Scientist: The target is Transposase C of IS166, a homeodomain protein from Microbulbifer, possibly just one domain of it.

Target sequence: MPLQVSSKALDPSEIRCLRRELEQEIAWLQRQQEALADSESENQQSLRRTLDGMIFSRRALLGRMPR

Starting nanobody: QVQLVESGGGLVQAGGSLRLSCAASGNIGSINLVGWYRQTPGSQRELVATILESKVPIAGNTNYVDSVKGRFTISGDNAKNTVYLQMSSLKPEDTAVYYCNLITSPTPTSPAYDYWGQGTQVTVSS

Structure prediction before any mutation:
């Protein structure tokens, strides 16, 4: 079952843990982007767009989370 | 240190289905970016679908190129260290060698690596 978006489901320590994990994922994804050469290949451009989307969705979630 | 074993390719008629598997052996990290790519002779490998496997259970962990959206589904089975590509409504233009790619985060005993499988042939007859 997908994660239910319910204020009753997560306490403050769980939220802090999720924030930390999201920040670690974003940092790792950014390192994968940096590891891509400045390549003009269609394949690497597609992967770059995919990584952008994954980073964007995680940053959006971070911005919506309570502190 | 990590080996990828692809399976599930073959010959299928248009409109048919296949499920490709990519099984990883060895020590992999806690964050894994798995991609299925395909290649025809004379062309570059084309990204088909990706899945990000991590401890964070959020939507948006998968992505597809437009040509396969609605027909292909990428999924993972953590218990088997395996990623699948379910291909449905196959078309002759899906004919290609399909490759699995794994980029895994570092572990205390292993640095991060970029791994490729040997490829599996998918042939869709009309």
């Amino acid at each position: 079952m997908p994660l239910q978006v319910s204020s009753k489901a997560l306490d403050p320590s769980e939220i802090r843990c999720l924030r930390r994990e999201l920040e670690q994922e974003i940092a790792w994804l950014q390192r994968q982007q940096e590891a891509l050469a400045d390549s003009e290949s269609e394949n690497q451009q597609s992967l770059r767009r995919t990584l952008d989307g994954m980073i964007f969705s995680r940053r959006a979630l971070l911005g919506r989370m309570p502190r | 240190q990590v080996q990828l074993v692809e399976s599930g390719g073959g010959l299928v008629q248009a409109g048919g289905s296949l499920r490709l598997s990519c099984a990883a052996s060895g020590n992999i990290g806690s964050i894994n970016l798995v991609g299925w790519y395909r290649q025809t002779p004379g062309s570059q490998r084309e990204l088909v679908a990706t899945i990000l496997e991590s401890k964070v259970p959020i939507a948006g962990n998968t992505n597809y190129v437009d040509s396969v959206k609605g027909r292909f589904t990428i999924s993972g089975d953590n218990a088997k260290n395996t990623v699948y590509l379910q291909m449905s409504s196959l078309k002759p233009e899906d004919t290609a060698v399909y490759y699995c790619n794994l980029i895994t985060s570092p572990t205390p005993t292993s640095p991060a690596y970029d791994y490729w499988g040997q490829g599996t042939q998918v042939t869709v007859s009309s």

What is the site like?

Colleague: It is mostly helical, with leucines, W28 and M54 among charged residues such as E21, E25 and R58, and the N-terminal loop lies alongside. Numbering runs sequentially along each chain, without an antibody scheme. All structures and binding effects here are computed, not measured.

Scientist: What does S54G do in the binder's CDR2?

Colleague: The modelled interface deteriorates sharply. The parent's serine hydrogen-bonds to target E25, whereas the mutant has no reliable pose. Glycine removes the hydroxyl and probably loosens the loop.

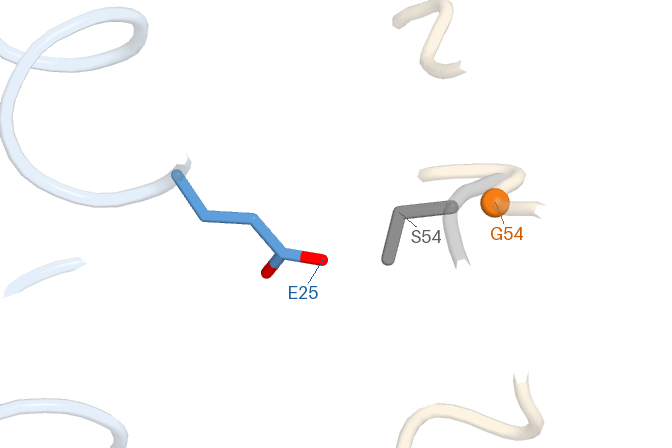
S54G on the parent's pose near target E25, with the old side chain gray, the new one orange and target residues blue. In every panel, a dashed line is a polar contact in that particular model; a bond that most other predictions lack is treated as absent in the text.

Scientist: And S54T?

Colleague: It is expected to hurt badly, and the binder's placement becomes uncertain. Threonine retains a hydroxyl, but its extra methyl may prevent the geometry needed to reach target E25.

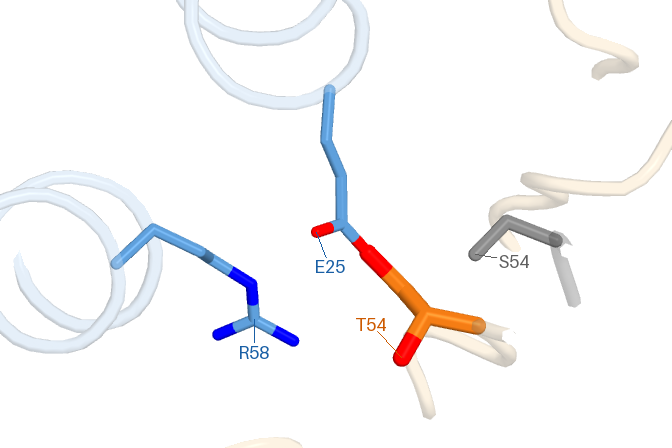
S54T with target E25 and R58.

Scientist: What about K55Y, next door?

Colleague: The modelled interface deteriorates greatly, with no dependable pose. The lysine only grazes target E21 and E25, so direct contacts explain little. Its positive charge may suit that acidic patch.

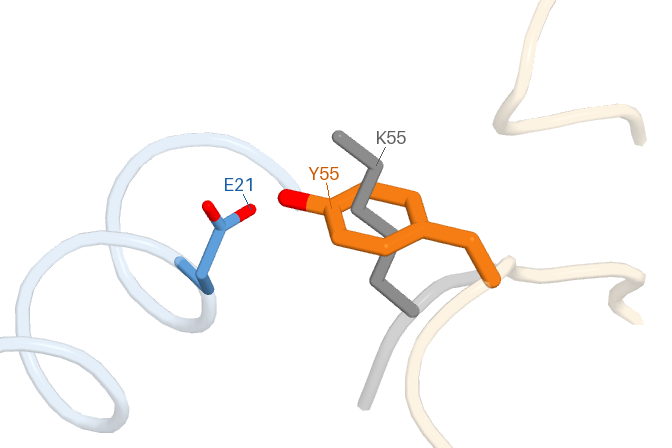
K55Y on the parent's pose, with target E21.

Scientist: How does L52I fare in CDR2?

Colleague: This mutation is expected to hurt severely. Leucine rests against target L29 and M54, while its isomer gives no convincing complex. Branching closer to the backbone may spoil that fit.

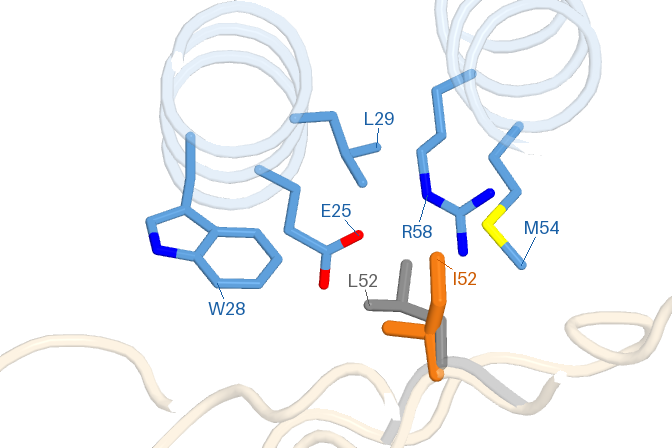
L52I on the parent's pose, with target W28, L29 and M54.

Scientist: And I58E, in the same loop?

Colleague: The modelled interface deteriorates markedly. Isoleucine lies against target R58, and although glutamate could in principle pair with arginine, no trustworthy pose emerges. The position seems to need nonpolar packing.

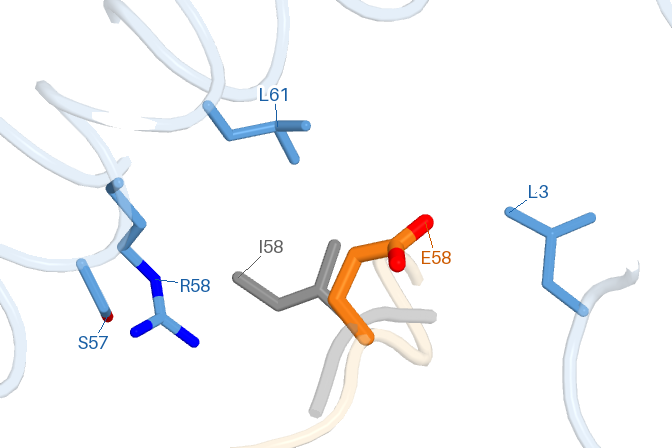
I58E on the parent's pose, with target S57, R58 and L61.

Scientist: What happens with P57G in CDR2?

Colleague: Expect it to hurt a great deal. Proline only brushes target L3, so lost contacts hardly explain the mutant's uncertain placement. Glycine may make the loop too flexible.

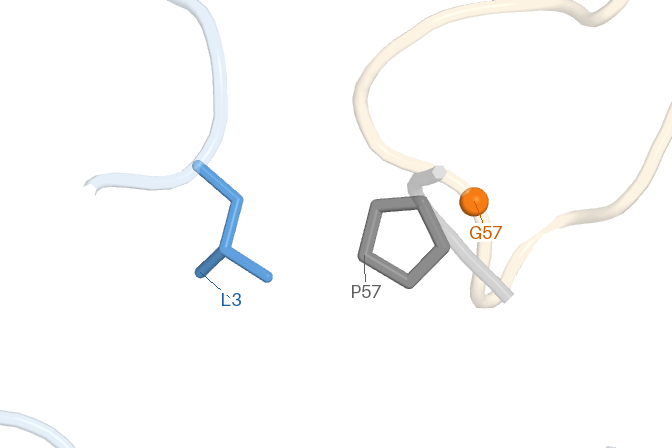
P57G on the parent's pose, with target L3.

Scientist: And P57I?

Colleague: Again the modelled interface deteriorates steeply, leaving no credible pose. A larger hydrophobic group near target L3 is evidently not enough, and isoleucine's branching may disfavor the local backbone shape.

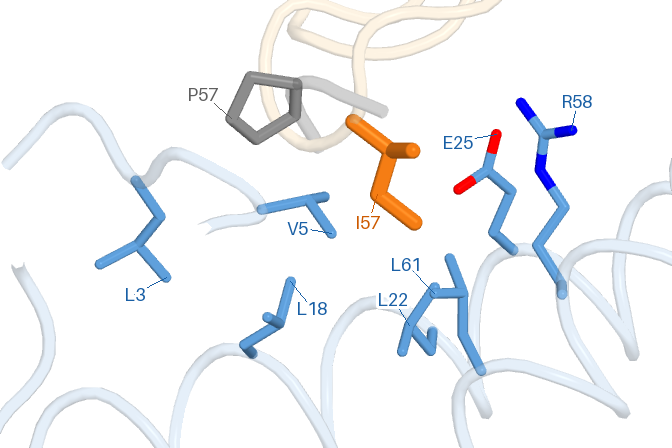
P57I with target L3, V5 and L18.

Scientist: What does T50I do in CDR2?

Colleague: The modelled interface is essentially unchanged. Both side chains contact the target's own T50, and binder L33 gains a contact with target L51. The hydroxyl appears dispensable, but the parent keeps threonine.

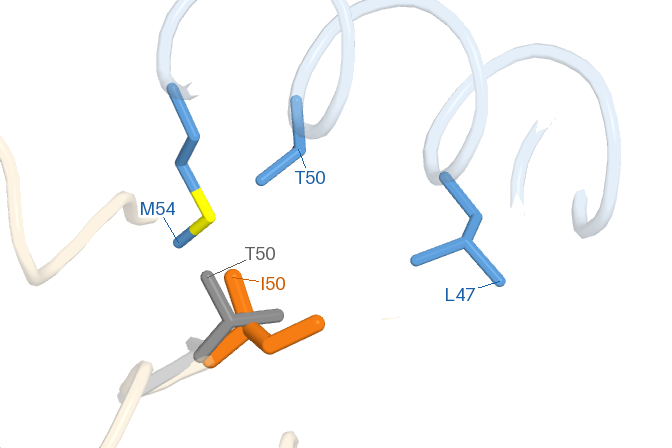
T50I with target L47, T50 and M54.

Scientist: How about L33W in CDR1?

Colleague: It is expected to hurt heavily. Leucine nestles against target W28 and M54, while the tryptophan mutant cannot be placed reliably. The indole ring is probably too large.

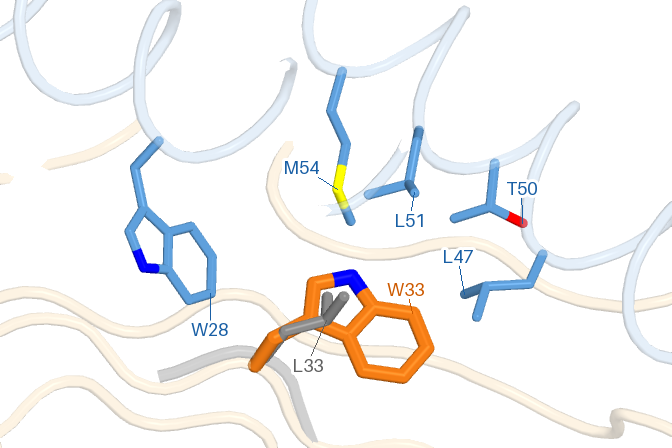
L33W on the parent's pose, with target W28, L51 and M54.

Scientist: And tryptophan in CDR2, L52W?

Colleague: The modelled interface deteriorates drastically, and no convincing arrangement replaces leucine's packing against target L29 and M54. Together with the isoleucine result, this suggests that hydrophobicity needs the matching shape.

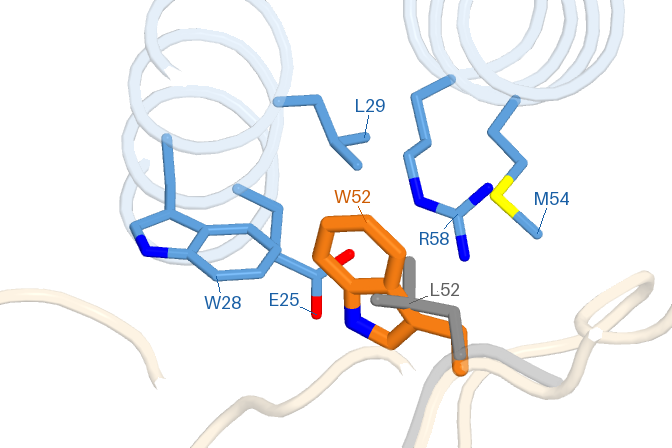
L52W on the parent's pose, with target W28, L29 and M54.

Scientist: What comes of I58P?

Colleague: This is expected to hurt considerably, leaving the binding mode unresolved. Proline restricts the backbone and may lack the reach to cover target R58 as isoleucine does.

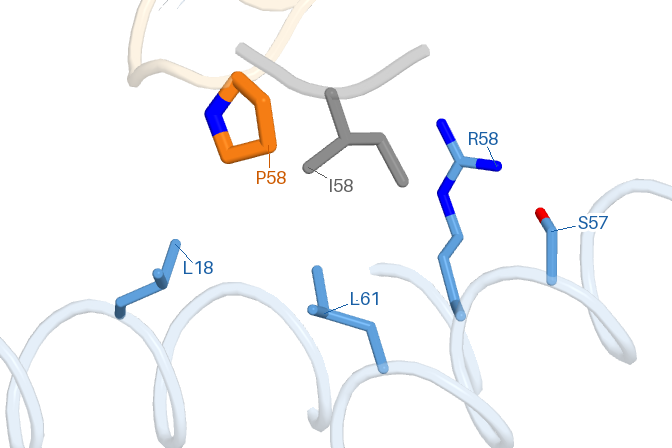
I58P on the parent's pose, with target S57, R58 and L61.

Scientist: And S54L?

Colleague: The modelled interface deteriorates severely, without a reliable pose. Leucine's side chain cannot hydrogen-bond to target E25. All three substitutions point toward a need for a small, unbranched hydroxyl side chain.

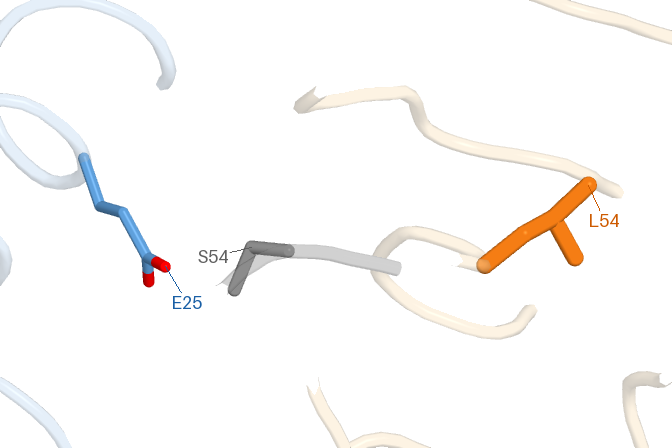
S54L on the parent's pose, with target E25.

Scientist: What about L33M?

Colleague: It is expected to hurt greatly, with no dependable complex. Methionine is close to leucine in size, so bulk alone cannot explain this position. Leucine's compact fork may fit target W28 and M54 particularly well.

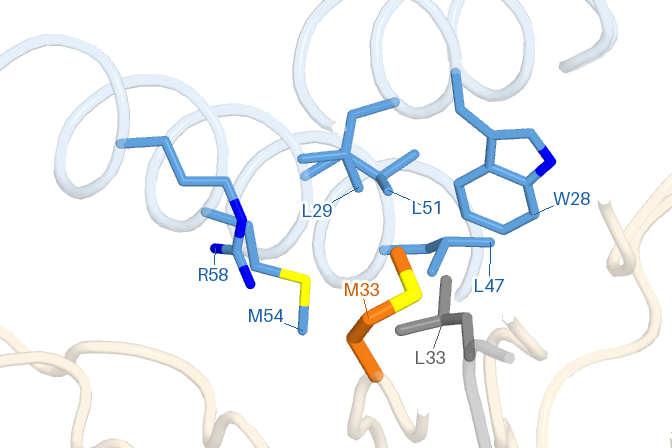
L33M with target W28, L51 and M54.

Scientist: How does I31P fare in CDR1?

Colleague: The modelled interface improves. Isoleucine touches target E25 and W28, whereas proline touches only W28. Elsewhere in the binder, L52 gains packing against that tryptophan, S105 in CDR3 trades packing for a hydrogen bond to it, and K55's backbone hydrogen-bonds to target E25. Proline may steady CDR1 while leaving CDR2 room to settle. This mutant becomes the parent.

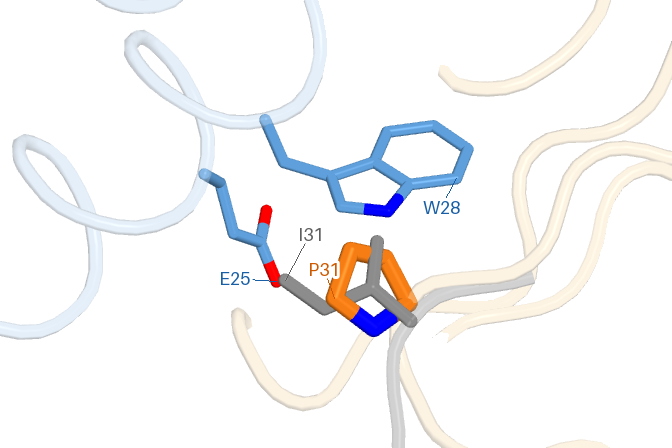
I31P with target E25 and W28.

Scientist: On that parent, what does P57K do?

Colleague: It is expected to help. Proline makes no stable target contact here, but lysine forms a backbone-to-backbone hydrogen bond with target L3 and leans against Q4. Binder S54 adds packing against target E25, and binder V56 gains a backbone hydrogen bond to it, although binder N63 loses its hydrogen bond to target T50.

Lysine supplies a backbone NH that proline lacks, but so do glycine and isoleucine. Its long, unbranched side chain may therefore matter too, as may the presence of I31P, which those mutants lack. The parent now carries both mutations.

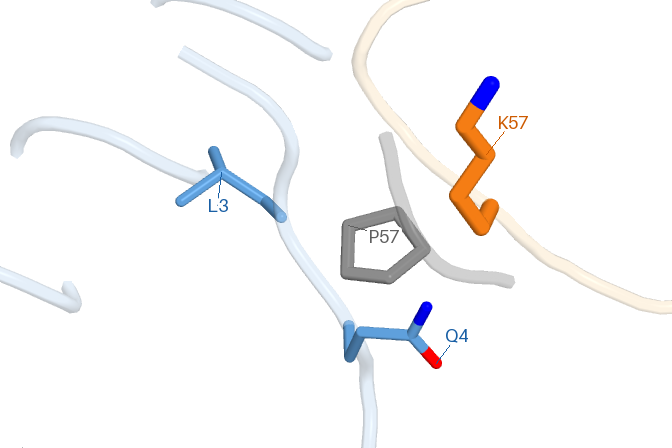
P57K with target L3 and Q4.

Scientist: What about I58L?

Colleague: The modelled interface holds roughly steady. Leucine keeps the packing against target R58 and adds S57, while binder V56 gains a backbone hydrogen bond to that arginine. Either aliphatic isomer seems to fit, and the extra contacts bring no clear advantage. Isoleucine stays.

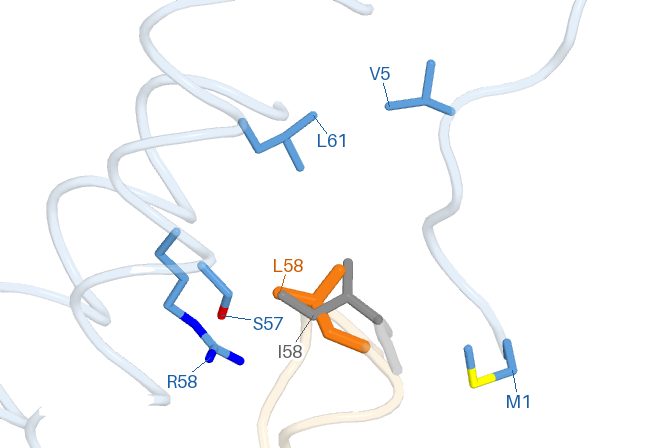
I58L with target S57, R58 and L61.

Scientist: And L52T?

Colleague: Here the modelled interface deteriorates sharply, and the pose becomes uncertain. The parent's leucine spans target W28, L29 and M54. Shorter, polar threonine probably cannot fill that hydrophobic patch, so the parent stands.

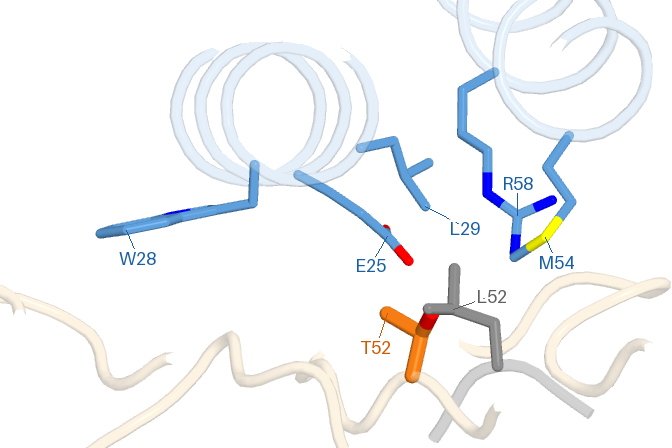
L52T with target W28, L29 and M54.

Scientist: Which design comes out best overall?

Colleague: The one combining I31P and P57K. Its modelled interface improves greatly over the start and is predicted with confidence.

Final sequence: QVQLVESGGGLVQAGGSLRLSCAASGNIGSPNLVGWYRQTPGSQRELVATILESKVKIAGNTNYVDSVKGRFTISGDNAKNTVYLQMSSLKPEDTAVYYCNLITSPTPTSPAYDYWGQGTQVTVSS

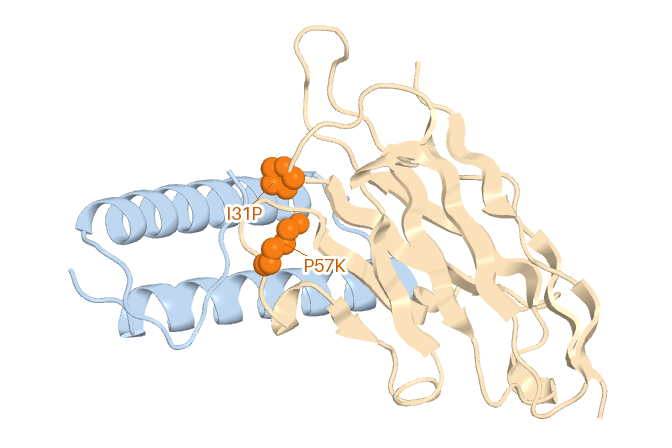
The final complex, with the target pale blue, the binder pale orange and the side chains that differ from the start as orange spheres.

Scientist: So what does this target want from a binder?

Colleague: The predictions favor closely fitted nonpolar side chains around target W28: proline at binder position 31 and leucines at 33 and 52, with I103 and S105 contributing from CDR3. In the acidic patch, they favor serine at 54, which hydrogen-bonds to target E25 and R58 in the final model, and lysine at 55, which forms a salt bridge with target E21. Binder V56, never varied, lies against target L18, E21, L22 and E25.

They also favor lysine at binder position 57 beside the target's N-terminal loop, and isoleucine or leucine at 58 against target R58. Position 50 accepts threonine or isoleucine. They argue against tyrosine at 55, glycine or isoleucine at 57, glutamate or proline at 58, and every substitution tried at 33, 52 and 54, even the conservative ones.